# Designing a minibinder against a YybH family protein

The target is a YybH family protein from Kordiimonas.

Target sequence: MKAHILRLIMFTAMLFAGTTVMQTHASNDNQEEVVRGLMSSWLAAYNTKDIDALMSLYSDKIYYANNGNNLVRDTQTIRQNYSHQFDSGSKTTIDFAEELITVGEKLAHIAGKYRVNIPQADGSKQNAYGRVLLIFEKQDEQWKLIVDFDNTGRDAALGPFND

Starting binder: SEEIEELKKKLADLLENGFDPKSEEDMKKLLEILGDYFGIDEDRVDEVMEKLKEEGFEDMSKEELVQFIVDNMPSQNFIWMAEILFAALR

The two are predicted to dock like this:
């Protein structure tokens, strides 16, 4: 009777310990996949010109800094700028090549190079390039963009985009 | 919008007058039109023109020229500026 109860307790504890390790490891991999998914959602929203989907990623605590521009902390200004472009009939798309990702408990950042693809009337594409750092904060179990730093970088044109 | 139509009109007028992307004068006119539209100071436009001259912009490819301009003309909508430049420069 006591030996049977002890085996059950040890088995339960071993399952719990193994479950905890698997949950921690899977949770870390899941958090990286979640943050990469946010980057993919940003690209999808931009590439489909979905202003509401795009702006849903932004925190009201945003620190928005394009290369050489004044700091923007107002999500309505950011919305107006993207809306202005989208409403002009833009067909431009963005590709992103990840170079760095780090995910902590409350903060995550992703950085990399991007290529802007601008369709031309003759069916060709023209390109522009840059570099971006995105910082996300976990707010009420949701990751929100709190820093969007863009700077120019001609080295992005040297690779890794394959076309 | 009315601002977009005014921009298109100014660009069309520039292009109809025989725009030469290798001309310092014509390039300056293009940058001034963009500066007015994107709210960029005339002093910054002048600085970008001086940088273009130093780099030999007349020898740049269209992609190199557009990339240089957007790198040096700060705009919240640099991608949109690139779109406009590619349309204007053909």
């Amino acid at each position: 009777m006591k030996a049977h109860i002890l085996r059950l307790i040890m088995f339960t504890a071993m399952l719990f310990a193994g479950t905890t390790v698997m949950q921690t490891h899977a949770s870390n991999d899941n958090q990286e996949e979640v943050v990469r998914g946010l980057m993919s959602s940003w690209l999808a929203a931009y590439n489909t010109k979905d202003i509401d989907a795009l702006m849903s990623l932004y925190s009201d605590k945003i620190y928005y800094a394009n290369n050489g521009n004044n700091l923007v902390r107002d999500t309505q200004t950011i919305r107006q700028n993207y809306s202005h472009q989208f409403d002009s009939g833009s067909k431009t798309t963005i590709d992103f090549a990840e170079e760095l990702i780090t995910v902590g408990e409350k903060l995550a950042h992703i950085a990399g190079k991007y290529r802007v693809n601008i369709p031309q009337a003759d069916g060709s594409k023209q390109n522009a390039y840059g570099r971006v750092l995105l910082i996300f904060e976990k707010q009420d179990e949701q990751w929100k963009l709190i820093v969007d730093f863009d700077n120019t970088g001609r080295d992005a044109a040297l690779g890794p985009f394959n076309d | 919008s009315e601002e977009i139509e005014e921009l298109k009109k100014k660009l069309a007028d520039l292009l109809e007058n025989g725009f030469d992307p290798k001309s310092e004068e014509d390039m300056k006119k293009l940058l001034e039109i963009l500066g007015d539209y994107f709210g960029i100071d005339e002093d910054r436009v002048d600085e970008v023109m001086e940088k273009l001259k130093e780099e030999g912009f007349e020898d740049m490819s269209k992609e190199e020229l557009v990339q240089f301009i957007v790198d040096n003309m700060p705009s919240q909508n640099f991608i949109w500026m690139a779109e406009i430049l590619f349309a204007a420069l053909r």

Every structure and binding outcome here is computed, and none has been measured.

## Variant 1: E83A

Q: The binder's Glu83, in helix 5, hydrogen-bonds to the target's Gln85, Ser90 and Thr92 and packs against Thr92 and Ile118. What happens with alanine there?

A: The variant scores below the starting design, which remains the running best. No reliable bound arrangement emerges. A methyl group cannot make those hydrogen bonds, which probably help position the binder.

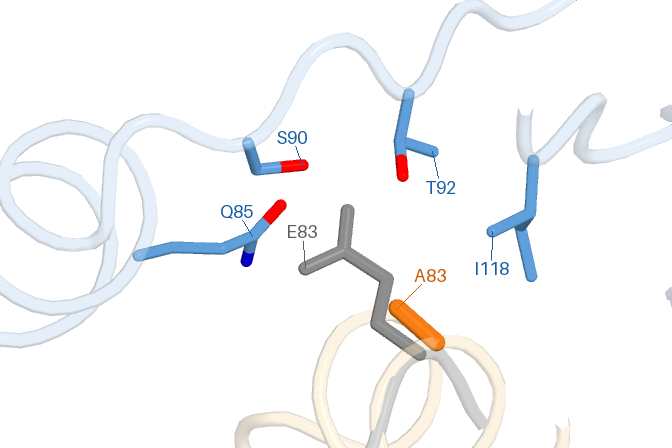
E83A near the target's Gln85, Ser90, Thr92 and Ile118, with the old side chain gray, the new one orange and target residues blue. These views use one predicted model apiece and draw its polar contacts as dashes; the text counts only contacts that most of the models share.

## Variant 2: P74A and E83A

Q: The binder's loop residue Pro74 rests against the target's Gly68 and Asn69. What if both it and the hydrogen-bonding Glu83 become alanine?

A: Predicted affinity is lower, and the binder's placement is uncertain. E83A alone does the same, so this says little about Pro74.

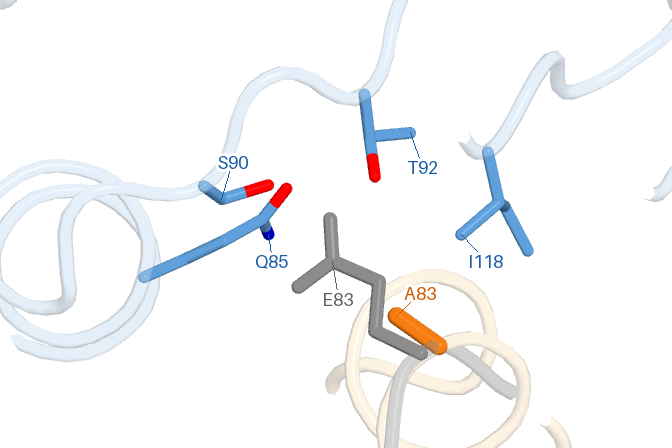
E83A with the target's Gln85, Ser90, Thr92 and Ile118.

## Variant 3: E83Q

Q: Glutamine has nearly the shape of glutamate but no charge. Can it replace the binder's Glu83 against the target's Gln85, Ser90 and Thr92?

A: This variant also scores below the running best, with no dependable docking. The site seems to need the carboxylate itself, whose charged oxygens are strong acceptors for hydroxyl and amide donors.

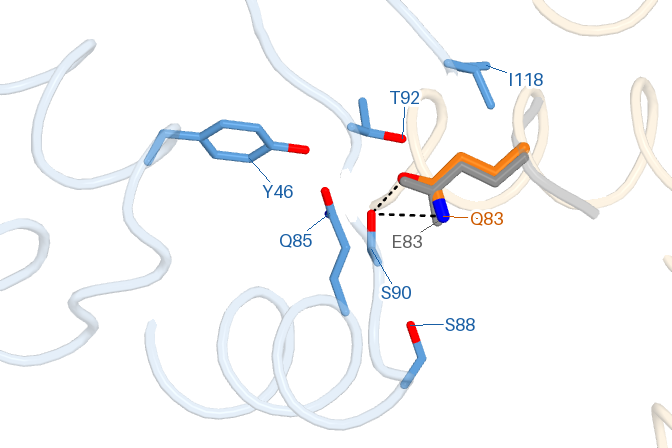
E83Q among the target's Tyr46, Gln85, Ser90, Thr92 and Ile118.

## Variant 4: Q76H

Q: The binder's loop residue Gln76 bonds through its backbone to the target's Asn66, touches Asn69 and hydrogen-bonds to the backbone of Asn70. How does histidine fare?

A: It scores level with the running best and is not kept. His76 retains the Asn66 bond, hydrogen-bonds to Asn69 instead of Asn70 and touches Asn81. The exchange appears roughly even.

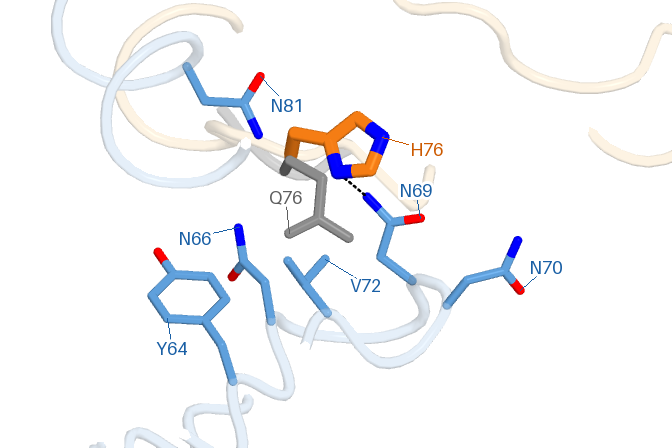
Q76H beside the target's Asn66, Asn69, Asn70 and Asn81.

## Variant 5: Q67L and N77T

Q: The binder's Gln67, in helix 4, packs against the target's Tyr129 and hydrogen-bonds to its backbone, while the loop residue Asn77 grazes Asn81 and Tyr82. What do leucine and threonine do?

A: Predicted affinity is lower, and the model cannot place the binder with confidence. Leucine has no hydrogen-bonding side chain and threonine's branching may strain the loop, but either mutation could be responsible.

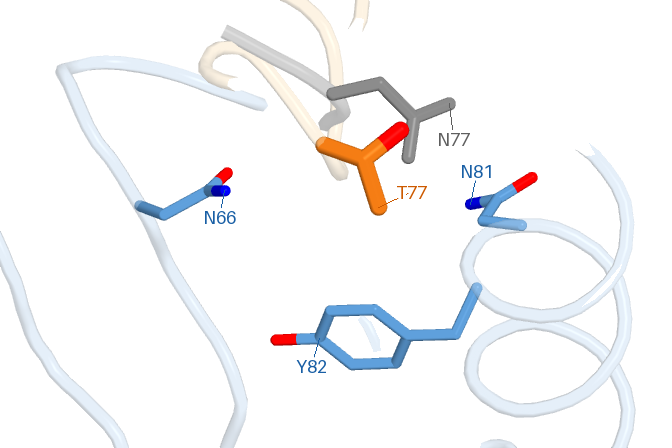
N77T near the target's Asn66, Asn81 and Tyr82.

## Variant 6: K62R and A82M

Q: The binder's Lys62, in helix 4, only brushes the target's Gln126, and Ala82, in helix 5, scarcely reaches Ile118 and Ala128. What comes of arginine and methionine?

A: The pair scores above the starting design and becomes the running best. Arg62 hydrogen-bonds to Gln120, and Met82 packs against Ala128. The binder's Phe78 gains contact with Asn66 and Asn67, while some contacts vanish, including Gln67's bond to Tyr129. Both longer side chains plausibly bridge gaps, though their effects cannot be separated.

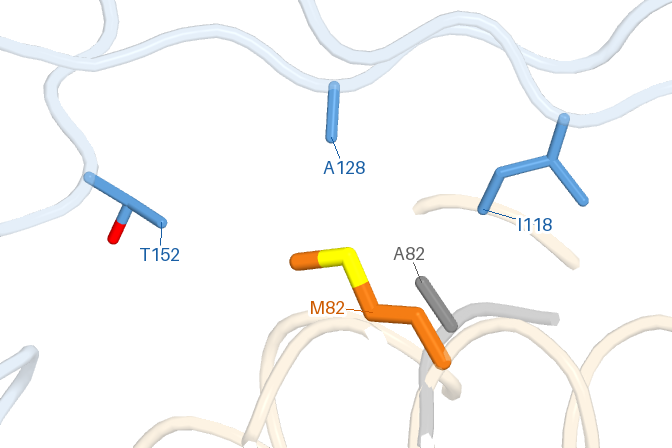
A82M with the target's Ile118, Ala128 and Thr152.

## Variant 7: F78W

Q: The binder's Phe78, in helix 5, lies against the target's Asn66, Asn67, Tyr114, Asp150 and Thr152. What does tryptophan change?

A: Predicted affinity is higher, and F78W joins the running best. Trp78 extends to Ala128 and hydrogen-bonds to Asp150. The binder's Met82 gains Ile118, though Asp71 loses a bond to Thr152 and Ile79 leaves Ile94. The larger ring probably fills this partly polar site better.

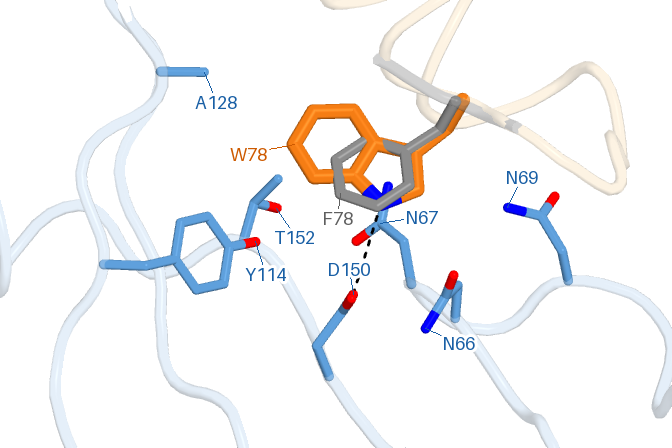
F78W among the target's Asn66, Asn67, Tyr114, Ala128, Asp150 and Thr152.

## Variant 8: E3L and N77V

Q: The binder's Glu3, in helix 1, skims the target's His84, and Asn77 now hydrogen-bonds to Gln85 and the backbone of Asn81. What if both turn hydrophobic?

A: The variant scores below the running best. Leu3 finds no lasting contact, and Val77 merely packs against Asn81. Losing Asn77's hydrogen bonds is a likely cause, although E3L may contribute.

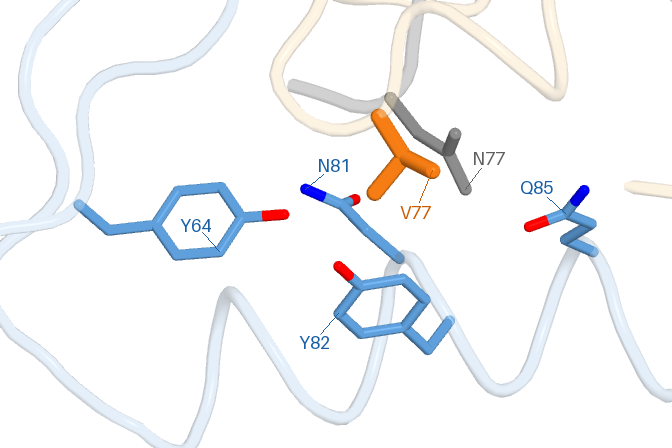
N77V near the target's Asn81, Tyr82 and Gln85.

## Variant 9: I4H

Q: The binder's Ile4, in helix 1, touches the target's His84, Asp87 and Ser88. How does histidine compare?

A: Predicted affinity is about the same, and Ile4 stays. His4 touches only Ser88, which suggests that the other contacts at this position add little.

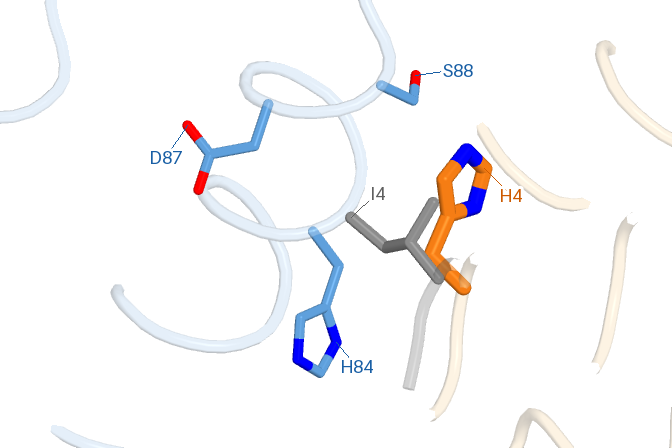
I4H beside the target's His84, Asp87 and Ser88.

## Variant 10: N77Y

Q: What happens when tyrosine replaces the binder's Asn77, the hydrogen-bonding partner of the target's Asn81 and Gln85?

A: It scores below the running best. Tyr77 hydrogen-bonds to Asn81 and packs against it and His84, but the Gln85 bond goes. The binder's Glu63 and Gln76 gain contacts, while Trp78 loses its Asp150 bond. The bulky ring may shift the loop into a less favorable fit.

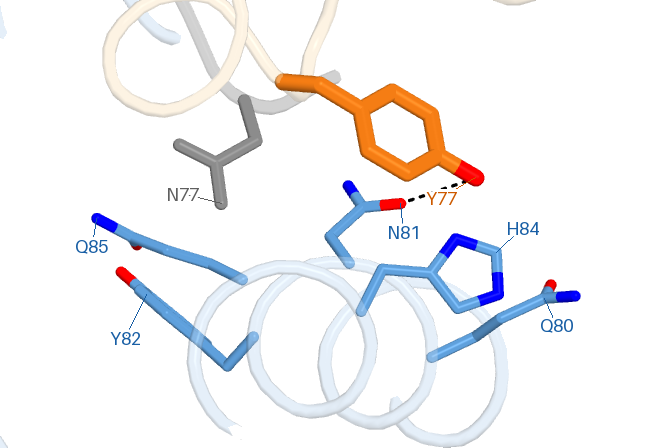
N77Y with the target's Asn81, Tyr82, His84 and Gln85.

## Variant 11: E83T

Q: The binder's Glu83 still bonds to the target's Gln85, Ser90 and Thr92 and touches Ile118. Can threonine's hydroxyl do that work?

A: Predicted affinity is far lower, and no convincing complex forms in the model. Threonine is polar, but probably too short, and it lacks the charge.

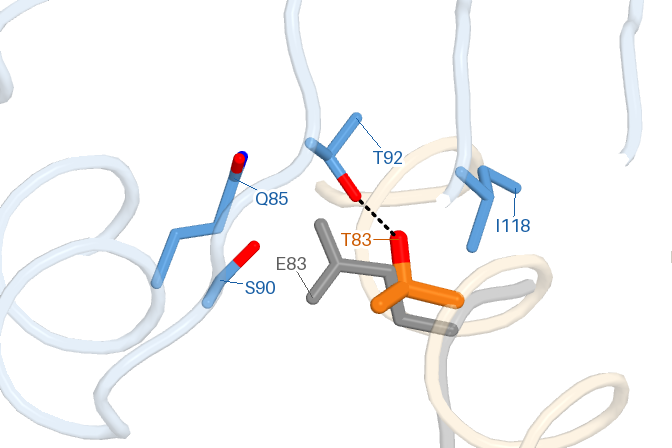
E83T facing the target's Gln85, Ser90, Thr92 and Ile118.

## Variant 12: W78Y and E83N

Q: The binder's Trp78 packs around the target's Tyr114 and bonds to Asp150, while Glu83 holds Gln85, Ser90 and Thr92. What do tyrosine and asparagine give?

A: The variant scores far below the running best, its position unresolved. A short, neutral residue at 83 could explain this alone, so Tyr78 cannot be judged.

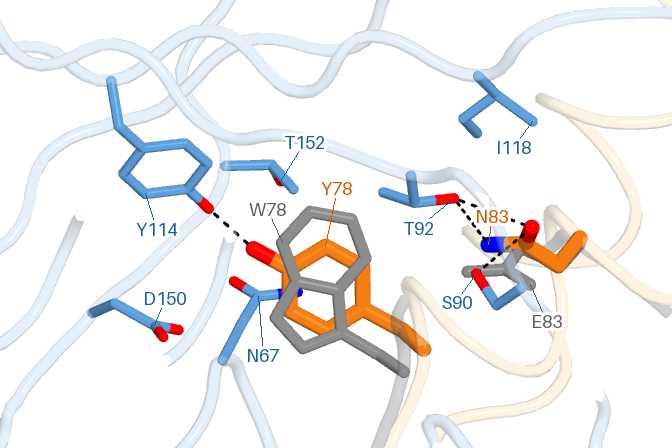
W78Y and E83N with the target's Ser90, Thr92, Tyr114 and Asp150.

## Variant 13: D71S and E83M

Q: The binder's Asp71, in helix 4, lightly touches the target's Asn67 and Thr152. What if it becomes serine while methionine takes Glu83's place by Ser90 and Thr92?

A: Predicted affinity is much lower, with no trustworthy docking. Methionine has the length but presumably cannot satisfy the polar partners. The effect of D71S is unknown.

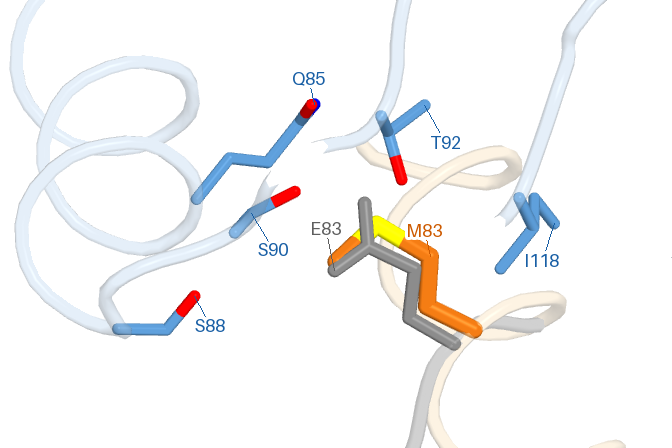
E83M near the target's Gln85, Ser90, Thr92 and Ile118.

## Variant 14: E83F and F86D

Q: The binder's Phe86 packs against the target's Ile118 and Gln126, one helical turn from the hydrogen-bonding Glu83. Can the ring and the acid trade places?

A: The swap scores far below the running best, and the binding mode is uncertain. It likely mismatches both sites, presenting a ring to polar donors and a charge to Ile118.

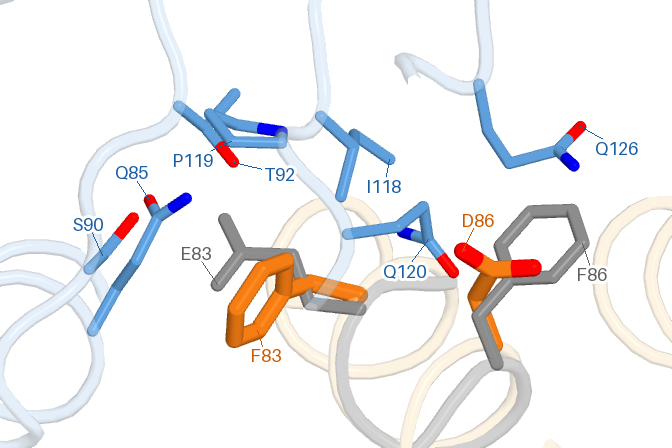
E83F and F86D laid onto the earlier design's pose, near the target's Gln85, Ser90, Thr92, Ile118 and Gln126.

## Variant 15: Y37F and W80F

Q: The binder's Tyr37, in helix 2, hardly meets the target's His84, and Trp80, in helix 5, rests on Gln85 and Ser88. What if both become phenylalanine?

A: Predicted affinity is far higher, making this the running best. Both new rings pack against His84, Phe80 retains Gln85 and Ser88, and Glu83 adds packing with Gln85. The smaller side chains may let the target's helix sit closer, though neither mutation is tested alone. Ile4 loses Asp87 and Trp78 loses its Asp150 bond, so that bond seems dispensable.

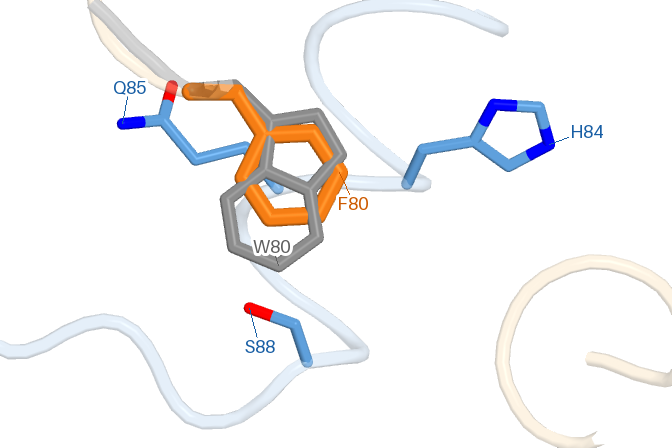
W80F against the target's His84, Gln85 and Ser88.

## Variant 16: I4V and P74Q

Q: The binder's Ile4 contacts the target's His84 and Ser88, and Pro74 now only grazes Gly68, Asn69 and Asn70. How do valine and glutamine fare?

A: Together they score above the running best and are carried forward. Val4 keeps both contacts, and Gln74 remains marginal. The binder's Lys8 gains a hydrogen bond to the backbone of Ser88, while Asn77 trades its Gln85 bond for packing against Asn81. These small shifts do not clearly explain the gain.

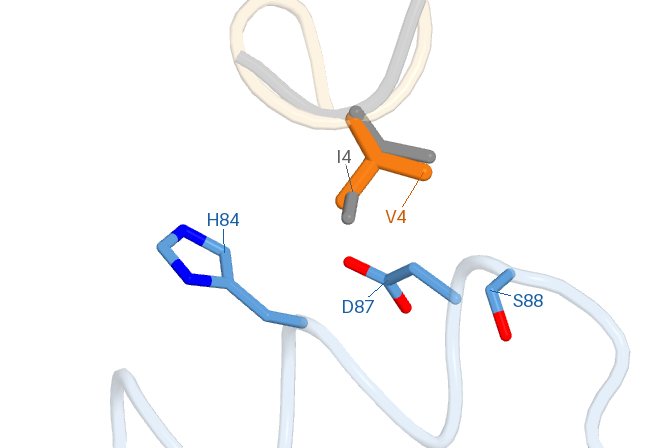
I4V beside the target's His84, Asp87 and Ser88.

## Variant 17: Q74T and E83H

Q: The binder's Gln74 brushes the target's Gly68 and Asn69, and Glu83 keeps its bonds to Gln85, Ser90 and Thr92. What follows from threonine at 74 and histidine at 83?

A: The variant scores far below the running best and cannot be placed reliably. Histidine can hydrogen-bond but probably cannot mimic a carboxylate. Q74T may also play a part.

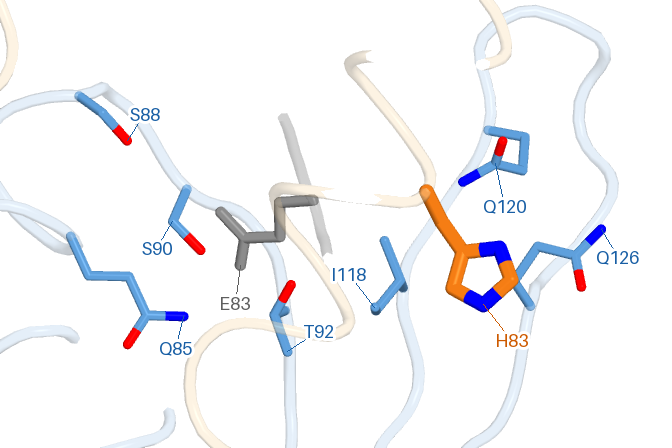
E83H laid onto the earlier design's pose, near the target's Gln85, Ser90, Thr92 and Ile118.

## Variant 18: Q76K and E83Y

Q: The binder's Gln76 bonds through its backbone to the target's Asn66 and touches Val72. What if it becomes lysine while Glu83, partner of Gln85, Ser90 and Thr92, becomes tyrosine?

A: Predicted affinity is lower. Lys76 keeps Val72 but loses the Asn66 bond, and Tyr83 only packs against Ser90. The binder's Asn77 and Ile79 pick up contacts with Gln85, apparently too little to offset the hydrogen bonds lost at both positions.

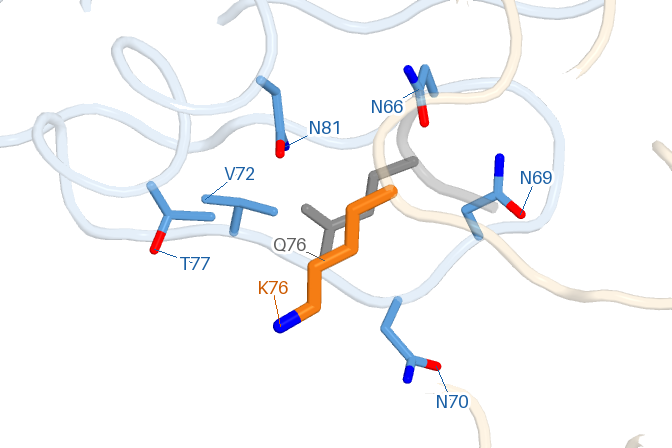
Q76K near the target's Asn66, Asn69, Val72 and Asn81.

## The final design

The best design overall is variant 16, carrying I4V, Y37F, K62R, P74Q, F78W, W80F and A82M. It scores far above the start, and its interface is predicted with confidence.

Final binder: SEEVEELKKKLADLLENGFDPKSEEDMKKLLEILGDFFGIDEDRVDEVMEKLKEEGFEDMSREELVQFIVDNMQSQNWIFMMEILFAALR

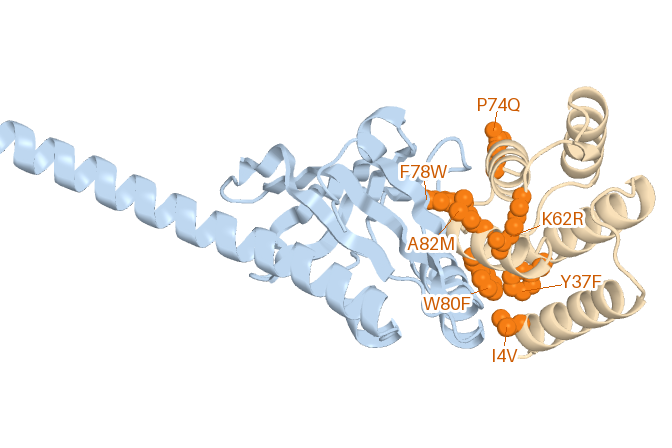
The final complex, with the target pale blue, the binder pale orange and side chains that differ from the start as orange spheres.

## What this target wants

The predictions most clearly favor glutamate at binder position 83, hydrogen-bonded to the target's Gln85, Ser90 and Thr92. Every variant that replaces it scores lower, even the one with glutamine.

Around it, they favor hydrophobic packing from helix 5. Trp78 meets the target's Asn66, Tyr114 and Ala128, Ile79 meets Val116, Met82 meets Ile118 and Ala128, and Phe86 meets Gln126. Phenylalanines at 37 and 80, favored as a pair, join Val4 against the target helix bearing His84.

Polar contacts complete the modelled interface. The binder's Arg62 reaches Gln120, Glu63 reaches Gln126 and Lys8 reaches Ser88. In the binder's loop, the backbones of Ser75 and Gln76 bond to Asn69 and Asn66, and Asn77 bonds to the backbone of Asn81.

Histidine is tolerated at 4 and 76 without gain. The predictions argue against giving up the carboxylate at 83, against tyrosine at 77 and, less certainly, against branched residues there.